Side-chain requirements for a nanobody against a Knr4/Smi1-like domain

The site on this Knr4/Smi1-like domain-containing protein posed a problem of mixed chemistry. Leucines and a tryptophan on its helices lay beside loops in which prolines were interspersed with polar and acidic residues. A binder had to cover nonpolar surface without stripping water from polar groups and leaving them unpaired. All structures and binding outcomes described here were predicted by computation, and none was measured in an assay.

Target sequence: MRLLARNAPACHARLNPPADPAALRRAEQETGRPLSEGLAGWWRAADGVSPTRPTVGETPFRLFPYGCDPYPVAEALTRRKQYLRALRDTVPPPLADTLEGWLTRCGQDRAGTYYPHDATPLWLPQWLPVAGDGLGGGLFVDLRAGDQYGCVVRHGTMSHGPKPSWPDMETLLAHVADTLEELGRDGDC

Starting nanobody: EVQLVESGGGVVQPGGSLRLSCAASGFTLRFRFMYWYRQAAGIERELIASIFPGDYKNYVDSVKGRFTISRDNSENTMYLQMNSLRAEDTGLYYCARVKGPGFLSPSVYLYWGQGTLVTVSS

Predicted structure:
Amino acid sequence: MRLLARNAPACHARLNPPADPAALRRAEQETGRPLSEGLAGWWRAADGVSPTRPTVGETPFRLFPYGCDPYPVAEALTRRKQYLRALRDTVPPPLADTLEGWLTRCGQDRAGTYYPHDATPLWLPQWLPVAGDGLGGGLFVDLRAGDQYGCVVRHGTMSHGPKPSWPDMETLLAHVADTLEELGRDGDC
Amino acid sequence: EVQLVESGGGVVQPGGSLRLSCAASGFTLRFRFMYWYRQAAGIERELIASIFPGDYKNYVDSVKGRFTISRDNSENTMYLQMNSLRAEDTGLYYCARVKGPGFLSPSVYLYWGQGTLVTVSS
């Protein structure tokens, strides 16, 4: 937080106030899983960033890797619902209960488990989107149990990476801090 | 290009068995929601079995215990083993795959094979 204020004051000014504790509890209720310490700590420090307005002739600077900006908790939950709805809309109606059973079974897989597919959007109830690139891609945190609980995974509109991009939010945020140090003298959003 | 080709249909007596195959090309069957449907004359196609990634299987009540869905990942082929066949199992059998997200109804979201005919004659 201090490094962001010093090195990228326009990006620091975009940080929202801390997330309401009730919003963090709602995220745990909706996903059915505890938030990882790094993710909860991040949202307690800042509830994501304000939206970047596109301008002609300028590429917006995004705070997180892969051209992503972090979501507020409310946006994360909205995006999660939208992704799950999109998946559910592609399954024939007689299979709605079968899909829910399969999602429950996938919830028993360890965090970081890869589900390759060619064309079907896959989203799991325990995948919490935490950042977006404005193009339908982004980052999610996998809240399932196991050695990779709380890992950060890059996703597109129809796929996700074969392995986590970051082992946890703390490591992602350390990378953000290092990037901002490199921008030091000229750091502006 | 996505293709599904059913085979293994034929004429069988009640109580007999058949094994249907669905050879897939243009995608990796292992990672897809896959289905078997059947259609008797004058009736809409009905779902009878499904297999999701990780071999998560489901069957409608009328075939449960008699039919077994499976796949061979090395041959990119799905199977339907049909035992204890009955006259009401007669029909065209189709394999199907989800197309992915779209703006149309769920019935448009499936790729279909051409079907293979199963006749259970008394």
């Amino acid at each position: 937080m201090r490094l962001l204020a010093r090195n990228a004051p326009a990006c620091h000014a975009r940080l929202n106030p801390p997330a309401d504790p009730a919003a963090l509890r709602r995220a745990e209720q909706e996903t059915g899983r505890p938030l990882s310490e790094g993710l909860a700590g991040w949202w307690r420090a800042a509830d994501g960033v304000s939206p970047t307005r596109p301008t002609v002739g300028e590429t917006p600077f995004r705070l997180f890797p892969y051209g992503c900006d972090p979501y507020p908790v409310a946006e994360a939950l909205t995006r999660r619902k939208q992704y799950l709805r999109a998946l559910r809309d592609t399954v024939p109606p007689p299979l709605a209960d079968t899909l829910e059973g399969w999602l429950t079974r996938c919830g028993q897989d360890r965090a970081g488990t890869y589900y390759p597919h060619d064309a079907t959007p896959l989203w799991l109830p325990q995948w919490l989107p935490v950042a977006g690139d404005g193009l339908g891609g982004g980052l999610f945190v996998d809240l399932r149990a196991g050695d990779q609980y709380g890992c950060v995974v890059r996703h597109g509109t129809m796929s996700h990476g074969p392995k986590p991009s970051w082992p946890d939010m703390e490591t992602l945020l350390a990378h953000v801090a290092d990037t901002l140090e490199e921008l030091g003298r000229d750091g502006d959003c | 290009e996505v293709q599904l080709v059913e085979s293994g249909g034929g004429v069988v007596q009640p109580g007999g068995s058949l094994r249907l195959s669905c050879a897939a090309s243009g995608f990796t069957l292992r990672f897809r929601f896959m289905y078997w449907y059947r259609q008797a004359a004058g009736i809409e196609r009905e779902l009878i079995a499904s297999i999701f990634p990780g071999d998560y299987k489901n069957y409608v009540d009328s075939v449960k215990g008699r039919f077994t869905i499976s796949r061979d990942n090395s041959e990119n082929t799905m199977y339907l083993q049909m035992n204890s066949l009955r006259a009401e199992d007669t029909g065209l059998y189709y394999c199907a795959r989800v197309k992915g997200p779209g703006f149309l109804s769920p019935s448009v979201y499936l790729y279909w094979g051409q079907g293979t005919l199963v006749t259970v004659s008394s």

Residues are numbered sequentially along each chain, without an antibody numbering scheme. Every mutation was made in the nanobody, and each trial was compared with the working design, the best variant up to that point.

1. R32F with N58L reduced predicted binding. In CDR1, R32 had lain against target D118 and A119 and hydrogen-bonded to T120, while N58 in CDR2 had hydrogen-bonded to target T98. Neither replacement side chain could form such bonds, but the variant had no reliable pose, and the two effects could not be separated.

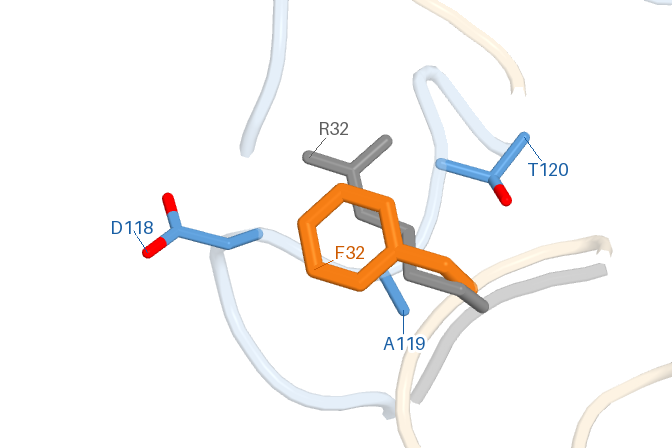
R32F beside target D118, A119 and T120, with the old side chain in gray, the new one in orange and target residues in blue. These views use one predicted model apiece and draw its polar contacts as dashes; some don't hold up in repeat predictions, and the text doesn't count them.

2. Y56S was expected to hurt. This CDR2 tyrosine had covered target G101, W102 and R105. The model could not place the variant with confidence, but serine was probably too short to replace a ring spread across that surface.

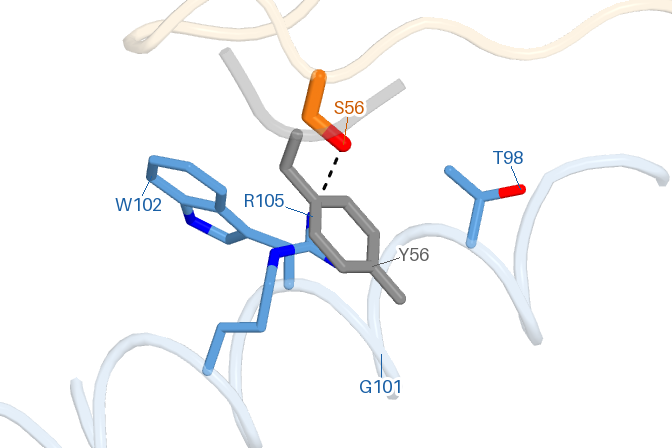
Y56S with target T98, G101, W102 and R105.

3. With F31D and F52L, the nanobody was less likely to bind, by the model. F31 in CDR1 had rested on target P116, and F52 in CDR2 on target T98, L99 and W102. The new arrangement was uncertain, though exchanging these rings for a carboxylate and a smaller aliphatic group plausibly cost nonpolar contact.

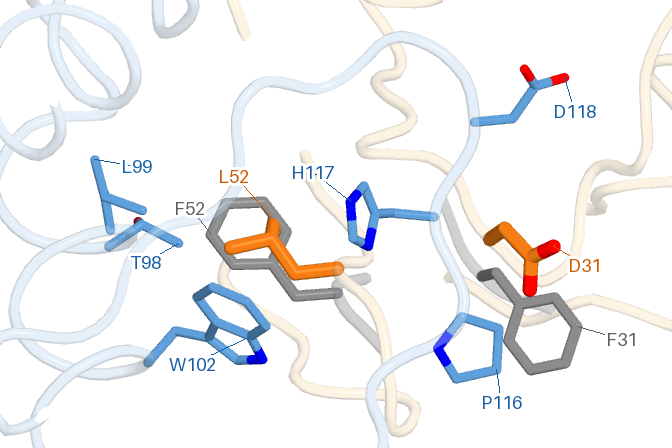
F52L and F31D with target T98, L99, W102 and P116.

4. F33Y with N58T was expected to give a much weaker binder. F33 in CDR1 had sat among target L87, V91, L99 and W102, where an added hydroxyl might be buried without a partner. Threonine might also have missed the hydrogen bond from binder N58 to target T98. Without a dependable structure, both explanations remained conjecture.

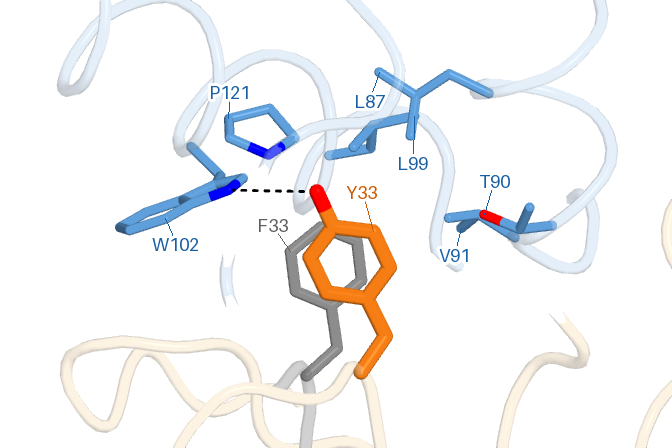
F33Y among target L87, V91, L99 and W102.

5. The modelled interface deteriorated sharply with F52T and Y56L. Both CDR2 rings had touched target W102, with F52 also reaching target L99 and Y56 reaching target R105. No trustworthy pose emerged, but the smaller side chains probably left much of this surface uncovered.

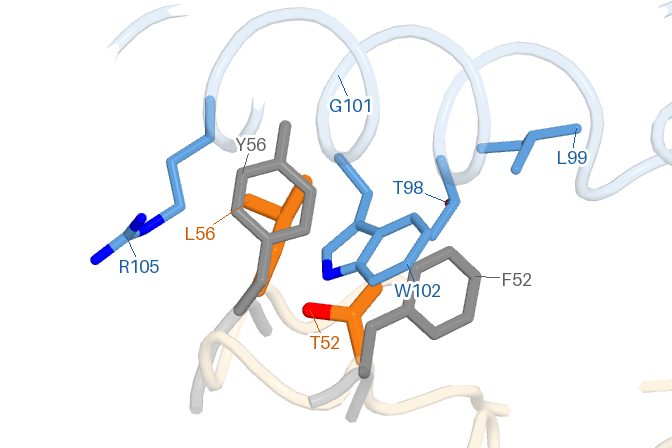
Y56L and F52T near target L99, W102 and R105.

6. R32M improved predicted binding and entered the working design. Methionine kept the contact with target D118, while giving up arginine's contact with target A119 and hydrogen bond to T120. The contacts alone did not explain the gain. Possibly a flexible, neutral chain cost less to remove from water than a charged one.

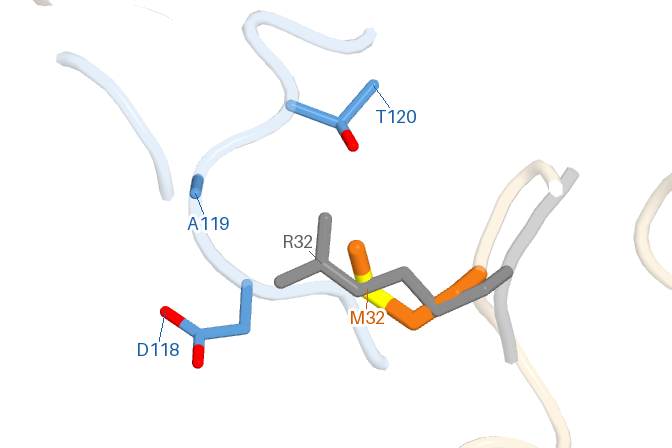
R32M beside target D118, A119 and T120.

7. F52W with P53I was expected to hurt greatly. In the working design, F52 lay against target L95, T98, L99 and W102, and its neighbour P53 met target W102 through both packing and a backbone hydrogen bond. The variant's placement was unresolved. The indole may have been too large, or losing proline may have altered the shape of CDR2.

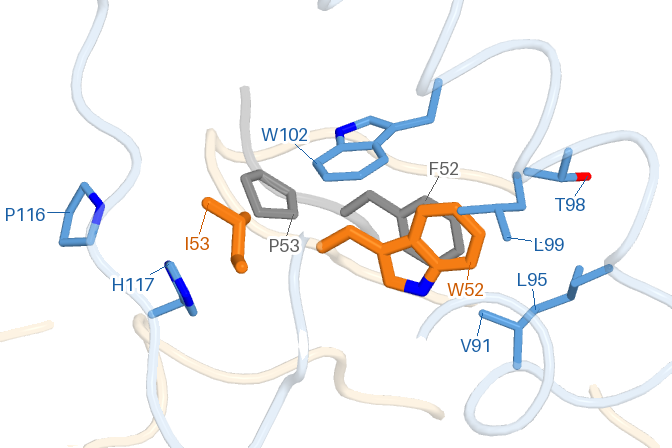
F52W and P53I with target L95, T98, L99 and W102.

8. Predicted binding fell steeply with F31L and F52S. The mutations removed one ring from target P116 and another from the patch around target L99 and W102, and no credible complex was obtained. Serine was the more drastic chemical change, although its share of the loss was not isolated.

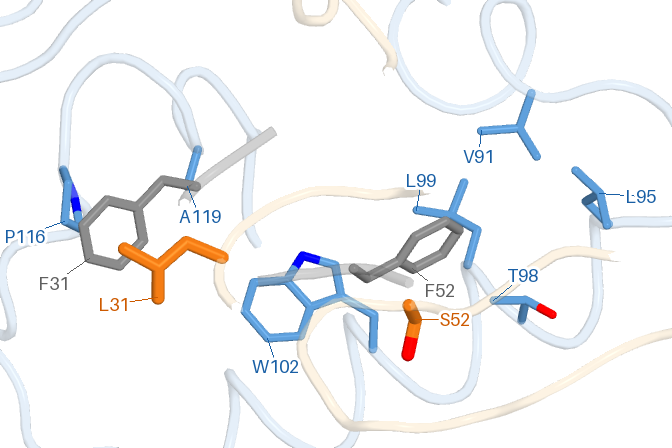
F52S and F31L with target L99, W102 and P116.

9. Y56T with G102Y was expected to yield a weaker binder. Threonine hydrogen-bonded to target R105 but gave up the tyrosine's packing across target T98, G101, W102 and R105. In CDR3, G102 had made no consistent contact, and the tyrosine replacing it only grazed target D89. The new interactions apparently did not repay the lost packing.

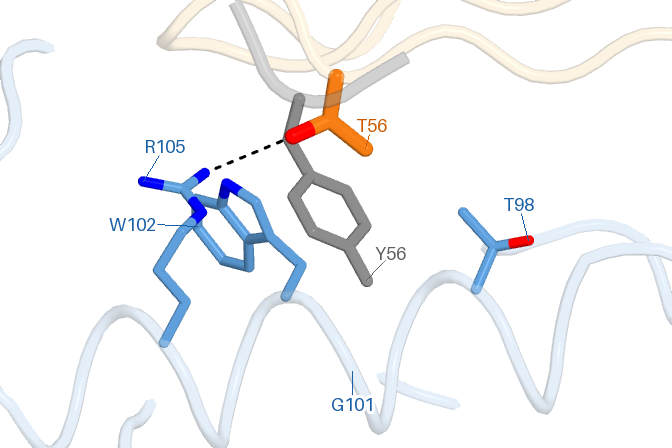
Y56T with target T98, G101, W102 and R105.

10. S50R and R97S made binding far less likely, by the model. S50 in CDR2 had sat against target L95, whereas R97 in CDR3 had only brushed target A119. A long, charged side chain beside a leucine was a plausible liability, but the pose was uncertain, and binder R97 might also have supported its own loop.

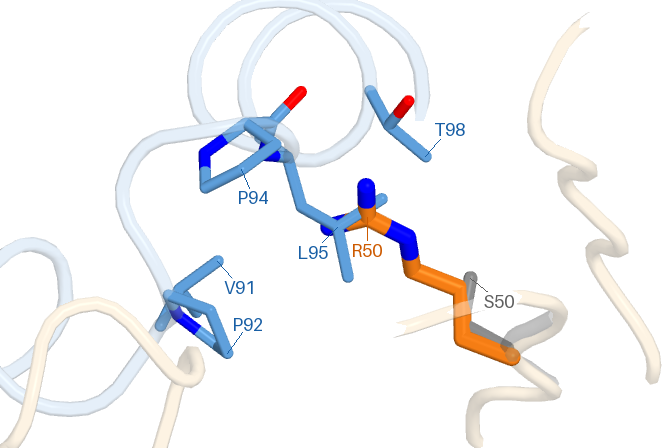
S50R laid onto the earlier design's pose, near target P92, L95 and T98.

11. F52L alone greatly reduced predicted binding. The phenylalanine had contacted target L95, T98, L99 and W102, and the leucine variant could not be positioned reliably. Because leucine is also nonpolar, this single mutation suggested that hydrophobicity was insufficient here and that the ring's size and flat shape mattered.

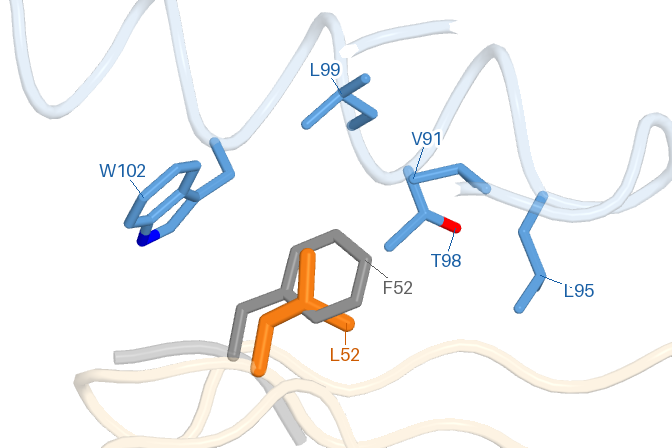
F52L among target L95, T98, L99 and W102.

12. With M32K and N58L, the modelled interface deteriorated severely. M32 had rested on target D118, while N58 had touched target L95 and hydrogen-bonded to T98. Lysine might seem suited to a nearby aspartate, yet no convincing pose supported that pairing. Restoring the charge may have undone the benefit of methionine, though N58L, shared with trial 1, could also have been responsible.

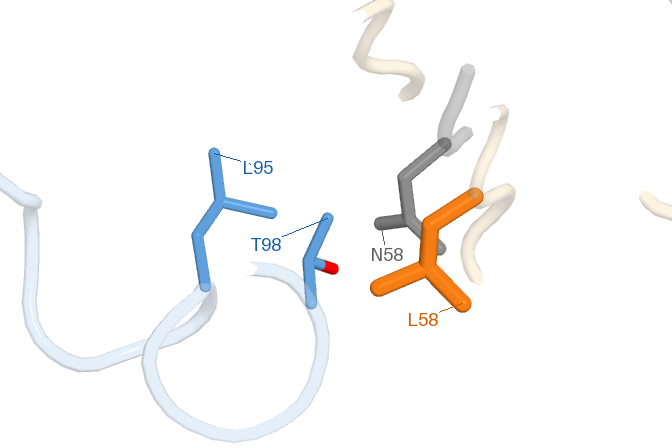
N58L beside target L95 and T98.

13. G100S with F103L was expected to help, and both mutations were carried forward. G100 had only skimmed target A119, F103 had made no consistent contact, and neither replacement engaged the target steadily. The contacts therefore offered no explanation, although a change in the conformations favored by CDR3 was possible.

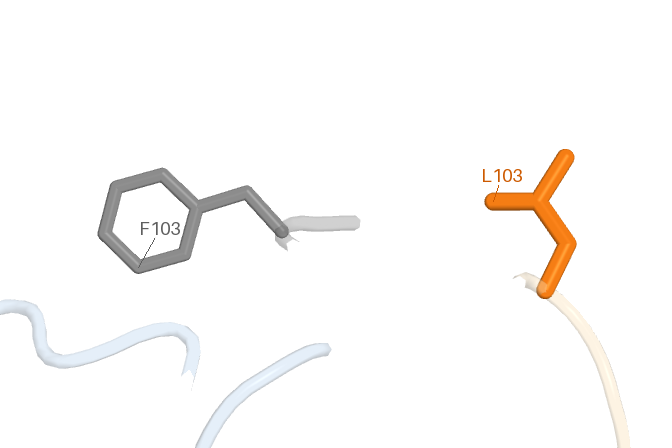
F103L with the old binder laid onto the new pose and no target residue close enough to be drawn.

14. The modelled interface improved with K99T and L110Y, and both joined the working design. Threonine settled against target A119, which lysine had scarcely reached, and tyrosine lightly touched target P92, where leucine had by then no steady contact. Elsewhere in CDR3, S100 gained a backbone-to-backbone hydrogen bond with target A119 and contact with P121, and binder L103 reached target Y83. Binder P101 lost its packing with target P121 and M158, as did binder S50 with target L95. The loop seemed to have reseated, an effect attributable only to the pair.

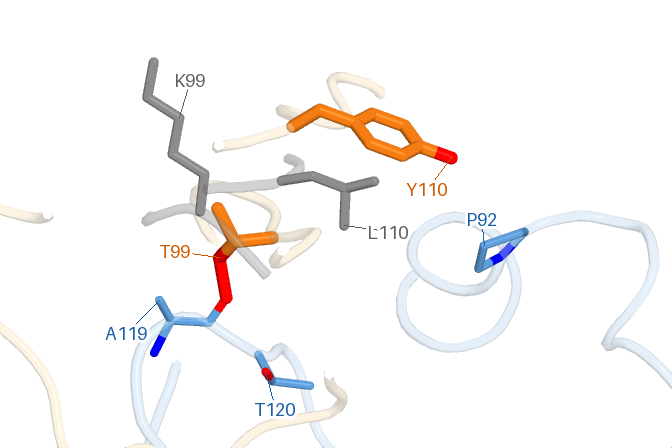
K99T and L110Y with target P92, A119 and T120.

15. S50F with F52Y was expected to give a far weaker binder. F50 pressed against target L95 and T98, which serine had only brushed, while binder N58 lost its packing on the same residues. Y52 retained target L99 and W102 but lost T98. The added bulk may have displaced neighbouring side chains from a surface they already covered.

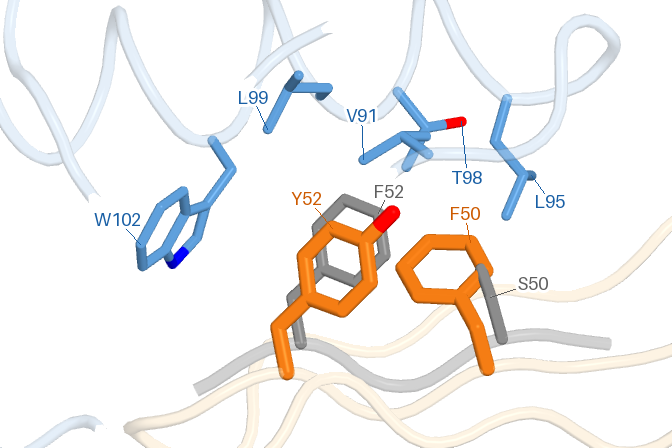
F52Y and S50F with target L95, T98, L99 and W102.

16. F52L with S100R sharply reduced predicted binding. Leucine still touched target T98, L99 and W102. Arginine formed a salt bridge with target D89 and a hydrogen bond to the backbone of A86, but serine's backbone bond to target A119 disappeared. Binder T99 also left A119, and binder Y35 exchanged target L95 for a hydrogen bond to the T90 backbone. Given trial 11, F52L could have explained the loss, so the arginine's own effect remained unclear.

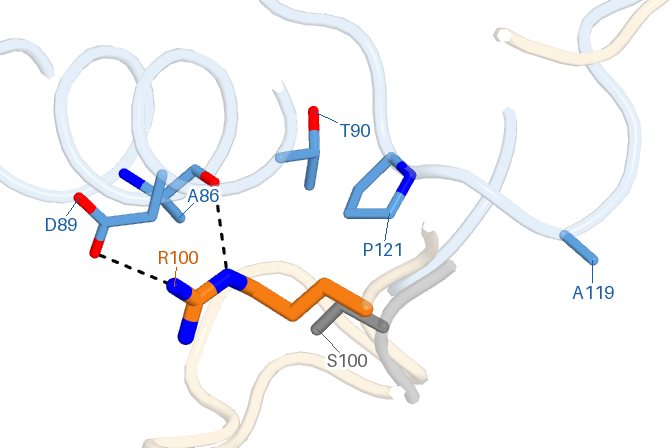
S100R with target A86, D89, A119 and P121.

17. S50F and G102N left the nanobody much less likely to bind, by the model. N102 lay against target T157 and M158, which glycine had hardly touched, and CDR1 gained contacts with target A119 and T120. However, F50 again took over target L95 and T98 from binder N58, and binder T99 lost target A119. The resemblance to trial 15 pointed to crowding at position 50, without clearing G102N.

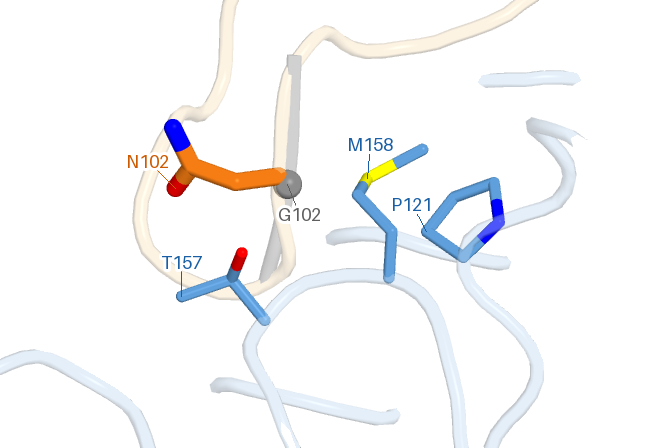
G102N near target P121, T157 and M158.

18. F52Y with N58H was expected to hurt. Tyrosine kept the contacts with target T98, L99 and W102, and histidine kept those with target L95 and T98 while adding a hydrogen bond to T98. These contacts did not account for the decline, though burying the tyrosine hydroxyl may have carried a cost.

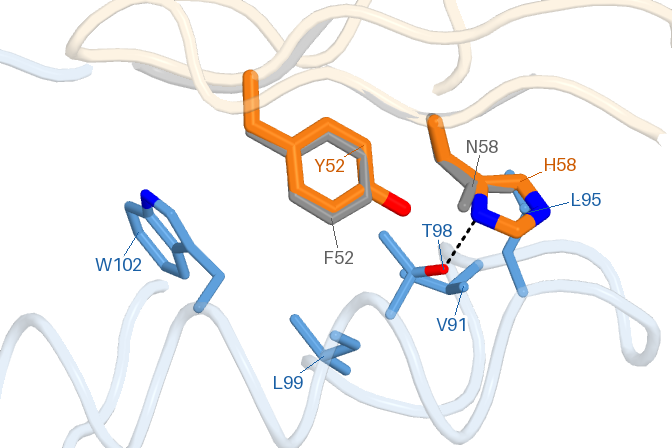
F52Y and N58H with target L95, T98, L99 and W102.

The best design overall came from trial 14 and carried R32M, K99T, G100S, F103L and L110Y. Its interface was modelled with confidence, and it was expected to be a far stronger binder than the starting nanobody.

Final sequence: EVQLVESGGGVVQPGGSLRLSCAASGFTLRFMFMYWYRQAAGIERELIASIFPGDYKNYVDSVKGRFTISRDNSENTMYLQMNSLRAEDTGLYYCARVTSPGLLSPSVYYYWGQGTLVTVSS

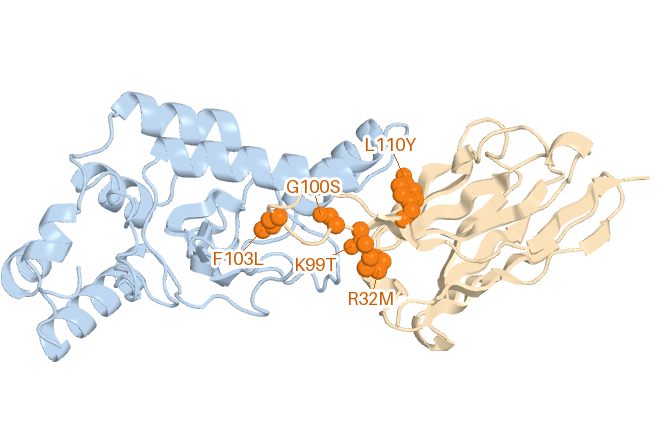
The whole final complex, with the target in pale blue, the binder in pale orange and side chains that differ from the start as orange spheres.

Taken together, the predictions favored an aromatic core of binder F33, F52 and Y56 around target W102, supported by binder P53, with binder Y35 and framework L47 covering target L95. The evidence was clearest for phenylalanine at 52 and tyrosine at 56, where every variant fared worse, including single mutations. Along the target loop, the model preferred neutral methionine at binder position 32, beside F31. In CDR3 it favored T99, S100 and L103, although these, like Y110, were introduced only in pairs. In the final complex, S100 and L103 made backbone hydrogen bonds to target A119 and T157, respectively, and the leucine lay among target Y83, P121 and W123.

The predictions argued against shrinking the core rings. Less directly, through paired mutations, they disfavored hydroxyls on the rings at binder positions 33 and 52, bulky residues in place of S50, and replacement of N58. An added hydrogen bond or salt bridge did not rescue predicted binding in any variant that also altered the aromatic core.